# Side-chain swaps in an antibody against a metalloendopeptidase

The starting design is an antibody Fv set against a peptidoglycan DD-metalloendopeptidase family protein from Phenylobacterium sp., possibly a single domain of it.

Target: REHEGVDYVATAGQTVTAPISGYVSKIGYAYPDDQTLRFVEIDNPALHLTARVFYVDPGVAVGDAVAIGHPIGAAHSLQQRYRGITDHVHLEIAEAGQKVDAQRLILARNETVPVEAAGD

Starting design: VH: QVQLQQSGAEVKKPGESLKISCKGSGYTFTDYFIGWVRQMPGKGLEWMGIIDPEDSNTRYSPSFQGQVTISADKSISTAYMQWSSLKASDTAMYYCARLDEIESKTRGYDYNLTIVIWGQGTMVTVSS VL: DIQMTQSPSTLSASVGDRVTITCRASQSIGNYLAWYQQKPGKAPKLLIYQATNLESGVPSRFSGSESGTEFTLTISSLQPDDFATYYCQQLSRGPFTFGQGTKLEIK

This is the structural model for those sequences.
């Protein structure tokens, strides 16, 4: 039932980074009725990977090249939509067009967690 | 040319079902959200809900939740609004609208959604 | 829900007048505000997006402004073609509510 992705606790305004290298292919909306809850999509055709990082205020544009760990924006507060929920970013990864277990894939590939630890 | 073509006017009785359509042409249908707006005779515009045709993610205004069904068939570039049992109070003009991404003037990294393209409207009349 | 309070509900003015229509949001909506013109029997037409930006093809006598949660649409010199009903809409978060509308009547 849970959306096939991984949640990372993040304070509003916290730097969010690219979980894979590639190109920003889309800046979209988590919900069609909320312009403040965005996602950044990164496409890596060579690896057949696409990542979406949700609940981020974008700091990159479509067409930008990004490396793992490159800042892509800042975490956006979820309190207006989900009062009382712990603020977080949400990561989904698709491999060859199929959603995959993002946490397992990130750990297996030694890829960066999309939020920086405090003080980075 | 980008168009939203809505199905024709409907005259119905209370209790009947109805499905009206909104066909997008001249663009990639799944790239844009489709919203629905009601206008009762002589009244203002009311937001009903919105759908992302790519994955059928749908959100309703609370006043319309459970009252109508918004859906899309991306294979024929068409969004729908459906009532299972019409009421006289459903008499209104119904518009579909495409939400266009317009580059933010304050940030070159971001886009704001705004309605630019409207369908011509479908008049639905429900009377005994 | 975010309410949009639009005023006045009816406005009478003469050709050449400067007119101003106001919408107030019940919560902060940033610049996620659009203005529409609607003539009888027709779909609404976008005039202003992002609170202050003129849509392509709209005459330059139309302008929008914002201050906090208060938004205005101004027509600097009213023309006969401007007889219509005007709506604001907030597009920050759902439901994407409209103001009640302002019917602009040309004397």
């Amino acid at each position: 039932r849970e959306h096939e992705g991984v949640d990372y606790v993040a304070t509003a305004g916290q730097t969010v980074t690219a979980p894979i290298s590639g190109y920003v292919s889309k800046i979209g909306y988590a919900y069609p009725d909320d312009q403040t809850l965005r996602f950044v999509e990164i496409d890596n055709p060579a690896l057949h990977l696409t990542a979406r990082v949700f609940y981020v205020d974008p700091g990159v544009a479509v067409g930008d090249a990004v490396a793992i760990g490159h800042p892509i924006g800042a975490a956006h507060s979820l309190q207006q939509r989900y009062r009382g929920i712990t603020d977080h970013v949400h990561l989904e990864i698709a491999e060859a067009g199929q959603k995959v277990d993002a946490q397992r894939l990130i750990l297996a590939r030694n890829e960066t967690v999309p939020v920086e630890a405090a003080g980075d | 040319q980008v168009q939203l073509q809505q199905s024709g006017a409907e005259v119905k009785k209370p209790g009947e079902s109805l499905k009206i359509s909104c066909k997008g042409s001249g663009y990639t249908f799944t790239d844009y959200f489709i919203g629905w707006v009601r206008q009762m005779p002589g009244k203002g515009l009311e937001w009903m809900g919105i759908i992302d045709p790519e994955d059928s993610n749908t959100r309703y205004s609370p006043s319309f939740q459970g009252q109508v069904t918004i859906s899309a068939d991306k294979s024929i570039s068409t969004a729908y609004m459906q009532w299972s049992s019409l009421k006289a109070s459903d008499t209104a003009m119904y518009y579909c609208a495409r939400l266009d991404e317009i580059e933010s003037k304050t940030r070159g990294y971001d886009y704001n959604l705004t309605i630019v393209i409207w369908g011509q409207g479908t008049m639905v009349t429900v009377s005994s | 829900d975010i309410q949009m309070t639009q005023s006045p509900s009816t406005l009478s003015a003469s050709v050449g007048d400067r007119v101003t229509i106001t919408c107030r949001a019940s919560q902060s909506i940033g610049n996620y505000l659009a203005w529409y013109q609607q003539k009888p029997g027709k779909a609404p037409k976008l005039l202003i997006y992002q609170a202050t930006n003129l849509e392509s093809g709209v005459p330059s006598r139309f302008s929008g402004s914002e201050s906090g949660t208060e938004f205005t649409l101004t027509i600097s010199s009213l023309q006969p073609d401007d007889f219509a009903t005007y709506y604001c809409q907030q597009l920050s978060r759902g439901p994407f509510t409209f103001g009640q509308g302002t019917k602009l009547e040309i004397k």

Every structure and binding verdict here comes from computation, not measurement. H: and L: mark the antibody's heavy and light chains, each numbered sequentially; unprefixed residues are the target's.

The Fv sits over the target's Y29 to Q35 stretch. CDR-H1 and CDR-H2 cover P32, CDR-L3 hydrogen-bonds through its backbone to D33 and Q35, and CDR-H3 reaches Y29, Q35, R38 and G59 to A61. Each mutant is built on and compared with the baseline, the best design so far.

## Mutant 1

Is the H:Y109->F, H:L113->V mutant expected to keep, gain or lose binding?

Prediction: It is likely to lose a great deal, and the baseline stays.

In CDR-H3, H:Y109 rests on G59, V60 and A61, while H:L113 lies against Y29 and Q35, its backbone bonding to Q35. The mutant has no reliable pose. The shorter, beta-branched valine may fit poorly, but the lost tyrosine hydroxyl could also matter.

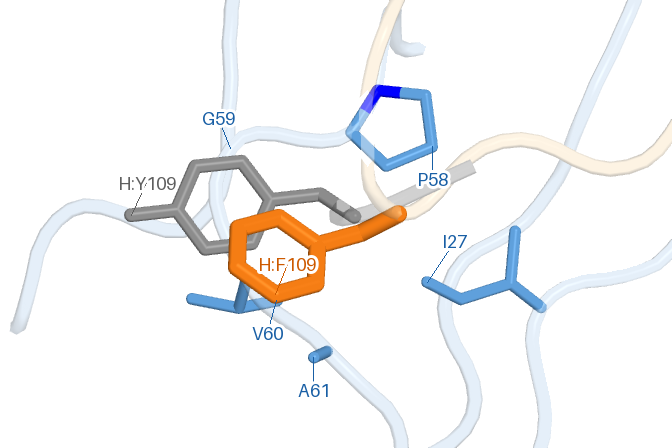
H:Y109->F near G59, V60 and A61, with the old side chain gray, the new one orange and target residues blue. These views use one predicted model apiece and draw its polar contacts as dashes; the description keeps to bonds found in a majority of the models.

## Mutant 2

Do H:N112->R and L:S92->T raise or lower affinity?

Prediction: Affinity rises, and both swaps enter the baseline.

Arginine in CDR-H3 only grazes Y29 and Q35, as asparagine does. Threonine in CDR-L3 keeps serine's backbone bond with Q35. Elsewhere, H:E101 gains a hydrogen bond to Y29, and H:Y109 leaves G59 and V60. Any benefit seems indirect and cannot be assigned to either swap.

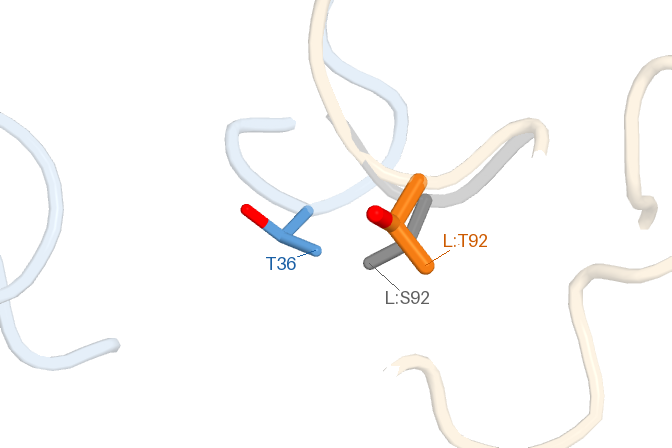
L:S92->T beside T36.

## Mutant 3

Does binding survive H:F33->M and H:R59->S intact?

Prediction: No, it weakens, so neither is kept.

Methionine in CDR-H1 retains the ring's contacts with Y29 and P32. In CDR-H2, serine still touches D33 but gives up arginine's salt bridge to it and its packing on P32. The H:D110 bridge to R38 and the H:Y111 backbone bond to Y29 also disappear. These losses plausibly outweigh removing a positive charge near R81.

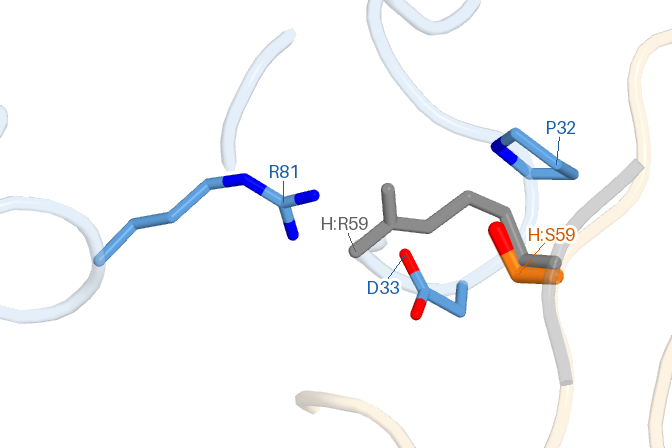
H:R59->S with P32, D33 and R81.

## Mutant 4

How does the H:D110->Y, L:L91->S mutant fare against the target?

Prediction: It fares worse and is set aside.

Tyrosine trades the H:D110 salt bridge for a glancing contact with R38. Serine in CDR-L3 keeps the backbone bond to Q35 and adds another hydrogen bond to it, while H:E101 loses its bond to Y29. The pairing leaves open whether the missing charge, the smaller light-chain residue or a wider adjustment is responsible.

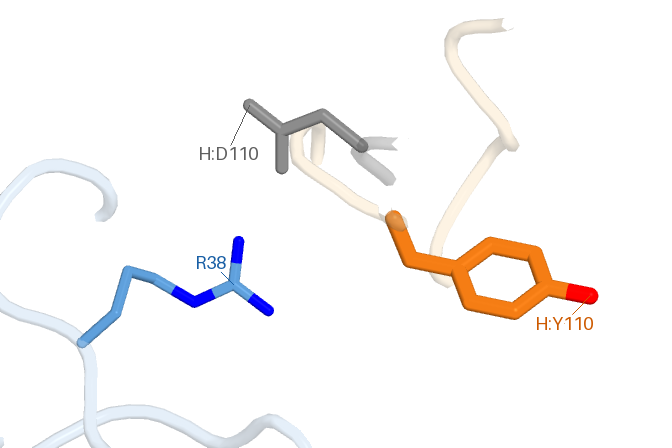
H:D110->Y beside R38.

## Mutant 5

Should H:Y111->F with L:R93->L keep, gain or lose binding?

Prediction: Binding is likely to hold about level; the baseline is unchanged.

Phenylalanine in CDR-H3 keeps the backbone bond to R38 but not the one to Y29. Leucine in CDR-L3 still lies against D34, without arginine's packing and hydrogen bond to Q80. These lost contacts appear dispensable here.

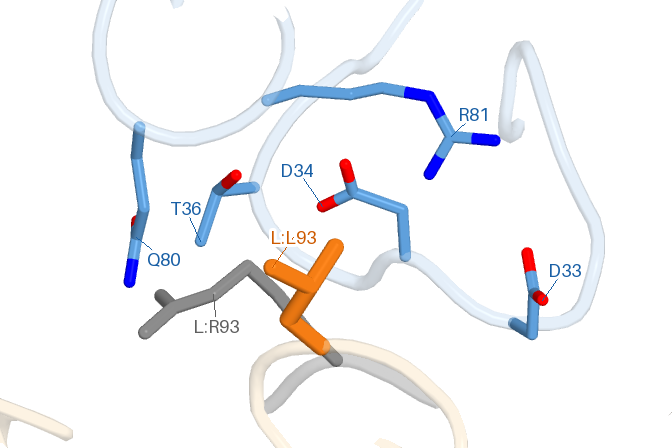
L:R93->L among D33, D34, T36, Q80 and R81.

## Mutant 6

Does affinity rise or fall with H:R112->N and L:G94->Q?

Prediction: It falls sharply, and both swaps are dropped.

No dependable pose emerges. H:R112 only brushes Y29 and Q35, and asparagine there is compatible with the starting pose. Suspicion therefore falls on replacing L:G94, which bonds backbone to backbone with D33. Glycine may allow a close approach or a turn that glutamine cannot.

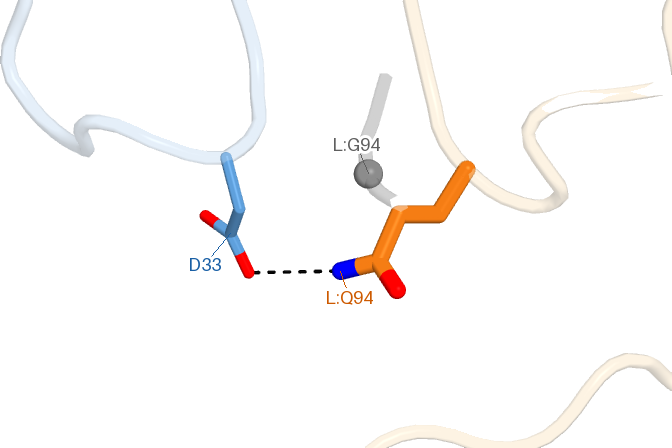
L:G94->Q beside D33.

## Mutant 7

Does binding come through L:Y32->G and L:F96->L intact?

Prediction: No, it weakens greatly, and the baseline stands.

L:Y32 in CDR-L1 leans on Q35, and L:F96 in CDR-L3 on D33. With both rings gone, the Fv cannot be placed with confidence. Less bulk probably means less support for this target loop, though either swap could dominate.

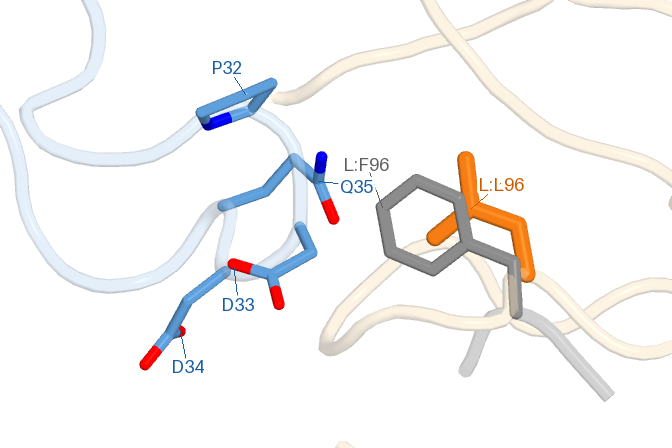
L:F96->L with P32, D33, D34 and Q35.

## Mutant 8

How does H:Y109->N with L:Y32->L compare with the baseline?

Prediction: It fares better and becomes the baseline.

Asparagine keeps the contact with A61, and leucine the one with Q35, so neither site seems to require a ring. H:R112 gains a hydrogen bond to the Q35 backbone, while H:E101 loses its bond to Y29. The smaller residues may let CDR-H3 settle differently, but they share the credit.

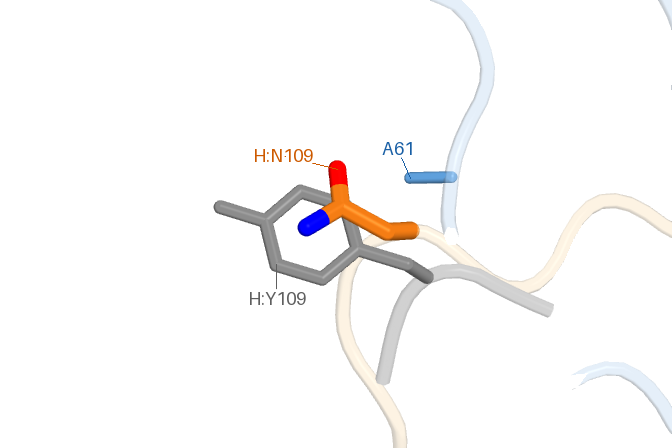
H:Y109->N beside A61.

## Mutant 9

Are L:L91->A and L:R93->V expected to keep, gain or lose binding?

Prediction: They are likely to keep it about level; neither is adopted.

Alanine preserves the backbone bond to Q35, which needs no long side chain. Valine loses the hydrogen bond to Q80 and merely skims D33, D34 and T36. As in mutant 5, that bond looks optional.

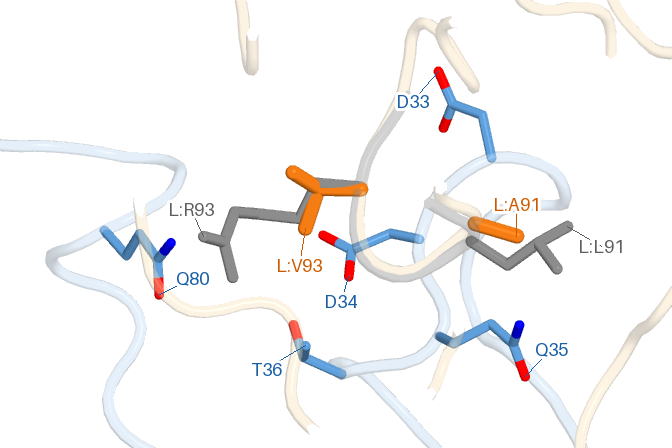
L:R93->V and L:L91->A with D33, D34, Q35, T36 and Q80.

## Mutant 10

Does the H:R112->T, L:F96->Y mutant gain or lose affinity?

Prediction: Neither; affinity is roughly conserved, and the baseline remains.

Threonine gives up the bond to the Q35 backbone but removes a positive charge near R38. Tyrosine stays against D33 and adds hydrogen bonds to the P32 and D34 backbone, presumably through its hydroxyl. H:Y111 loses its backbone bond to R38. Gains and losses may cancel.

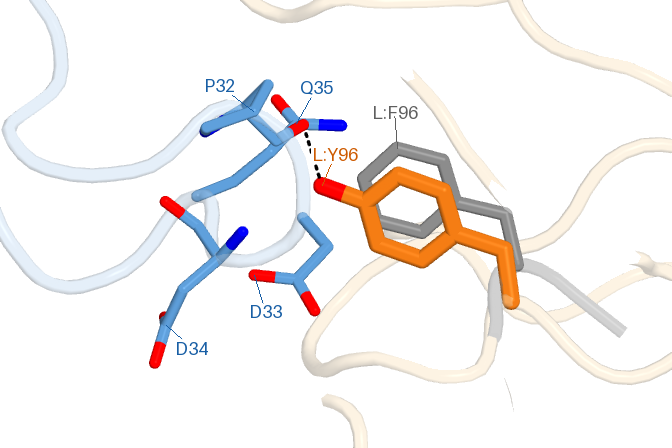
L:F96->Y with P32, D33, D34 and Q35.

## Mutant 11

Does binding withstand H:F33->P and L:G94->R?

Prediction: No, it drops steeply, so both are discarded.

H:F33 covers Y29 and P32, and L:G94 bonds to the D33 backbone; the mutant finds no credible pose. Arginine might seem suited to acidic D33, yet the result echoes mutant 6, suggesting little room at this glycine. Proline could also distort the heavy-chain backbone.

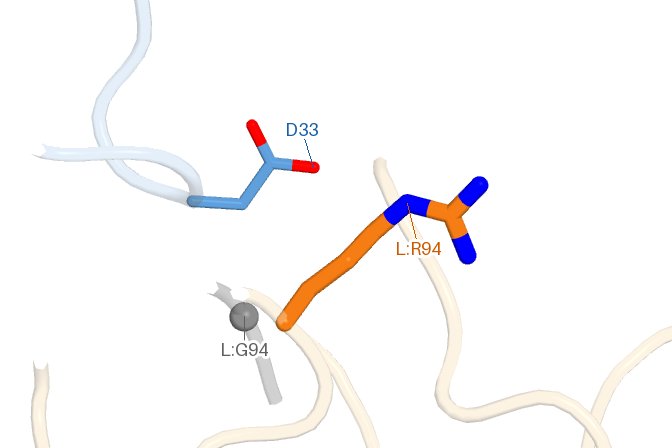
L:G94->R beside D33.

## Mutant 12

How does the H:D110->F, H:Y111->F mutant fare?

Prediction: It fares about equally, leaving the baseline in place.

H:F110 loses the R38 salt bridge and settles against P58. H:F111 again keeps its backbone bond to R38 but not to Y29. Nonpolar packing may compensate for the lost charge pair, which cautions against blaming mutant 4 on that bridge alone.

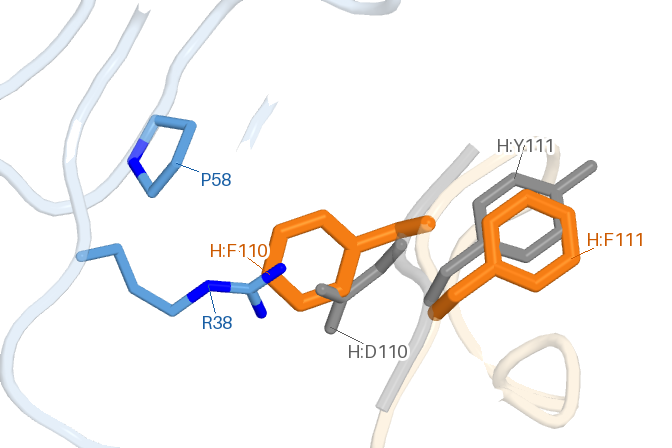
H:D110->F and H:Y111->F with R38 and P58.

## Mutant 13

Should H:N57->D with H:L99->F keep, gain or lose binding?

Prediction: It is likely to gain, and both swaps are carried forward.

Aspartate in CDR-H2 keeps asparagine's packing on P32 and adds a salt bridge to R1. Neither residue at H:99, in CDR-H3, touches the target consistently. H:R112 gains a hydrogen bond to Y29, while H:F33 leaves Y29. The charge pair is a plausible cause, although phenylalanine may help by shaping the loop.

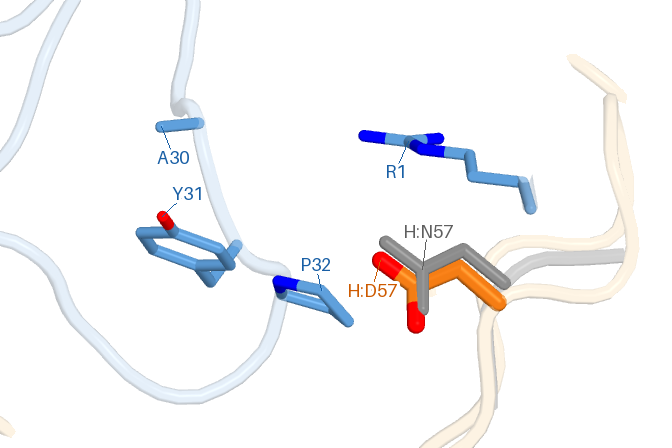
H:N57->D with R1, A30, Y31 and P32.

## Mutant 14

Do H:R107->E and L:F96->L raise or lower affinity?

Prediction: They lower it greatly and are not kept.

H:R107 in CDR-H3 bonds to the P58 backbone and lies on G59; glutamate makes no lasting contact. Leucine still touches D33, but the Fv shifts. H:D57 and H:R59 leave P32, and new contacts, including an H:E101 salt bridge to K26, apparently fail to compensate. Glutamate cannot donate arginine's hydrogen bond, though L:F96->L, shared with mutant 7, is also suspect.

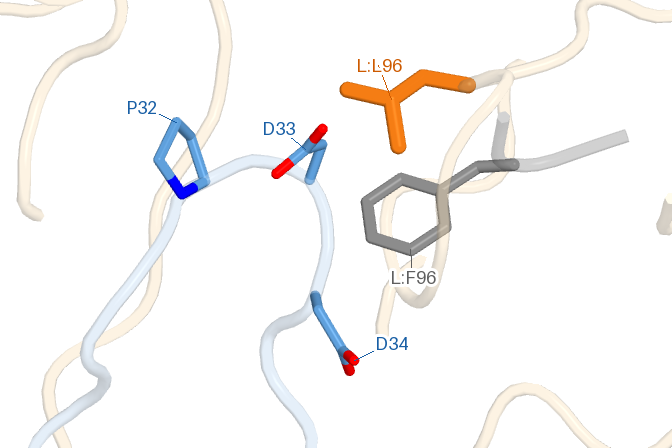
L:F96->L with P32, D33 and D34.

## What the target wants

The best design is mutant 13, carrying H:N57->D, H:L99->F, H:Y109->N, H:N112->R, L:Y32->L and L:S92->T. It is predicted to bind far better than the start, with moderate confidence in its modelled interface.

Final design: VH: QVQLQQSGAEVKKPGESLKISCKGSGYTFTDYFIGWVRQMPGKGLEWMGIIDPEDSDTRYSPSFQGQVTISADKSISTAYMQWSSLKASDTAMYYCARFDEIESKTRGNDYRLTIVIWGQGTMVTVSS VL: DIQMTQSPSTLSASVGDRVTITCRASQSIGNLLAWYQQKPGKAPKLLIYQATNLESGVPSRFSGSESGTEFTLTISSLQPDDFATYYCQQLTRGPFTFGQGTKLEIK

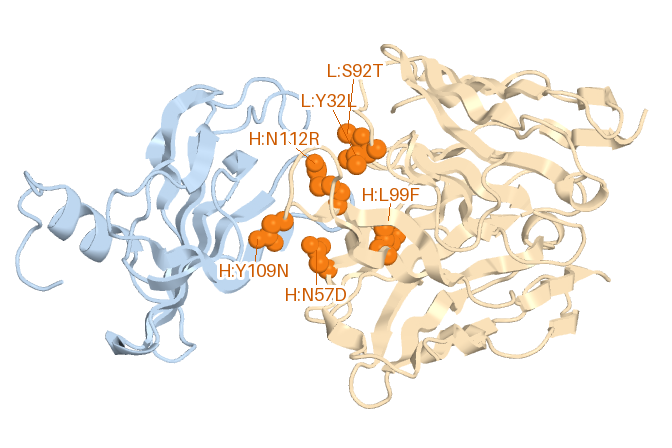
The whole final complex, with the target pale blue, the binder pale orange and side chains that differ from the start as orange spheres.

The predictions favor a close fit around P32 to Q35. H:F33, H:I50 and H:R59 supply bulk over P32, L:F96 provides a ring against D33, and leucines at H:113 and L:32 flank Q35. Backbone bonds from L:91, L:92 and L:G94 hold the same loop.

Around that core, they favor aspartates at H:55 and H:57 facing R1, a hydrogen-bond donor such as H:R107 facing the P58 backbone, and asparagine at H:109. H:110, H:111, H:112, L:91 and L:93 accept some substitutions, as does L:96 with tyrosine.

Since every swap comes paired, the warnings are inferences. The predictions argue most consistently against replacing L:G94 or shrinking L:F96 to leucine, and more tentatively against replacing H:F33, shortening H:R59 or H:L113, stripping L:32 to glycine, or reversing the charge at H:107.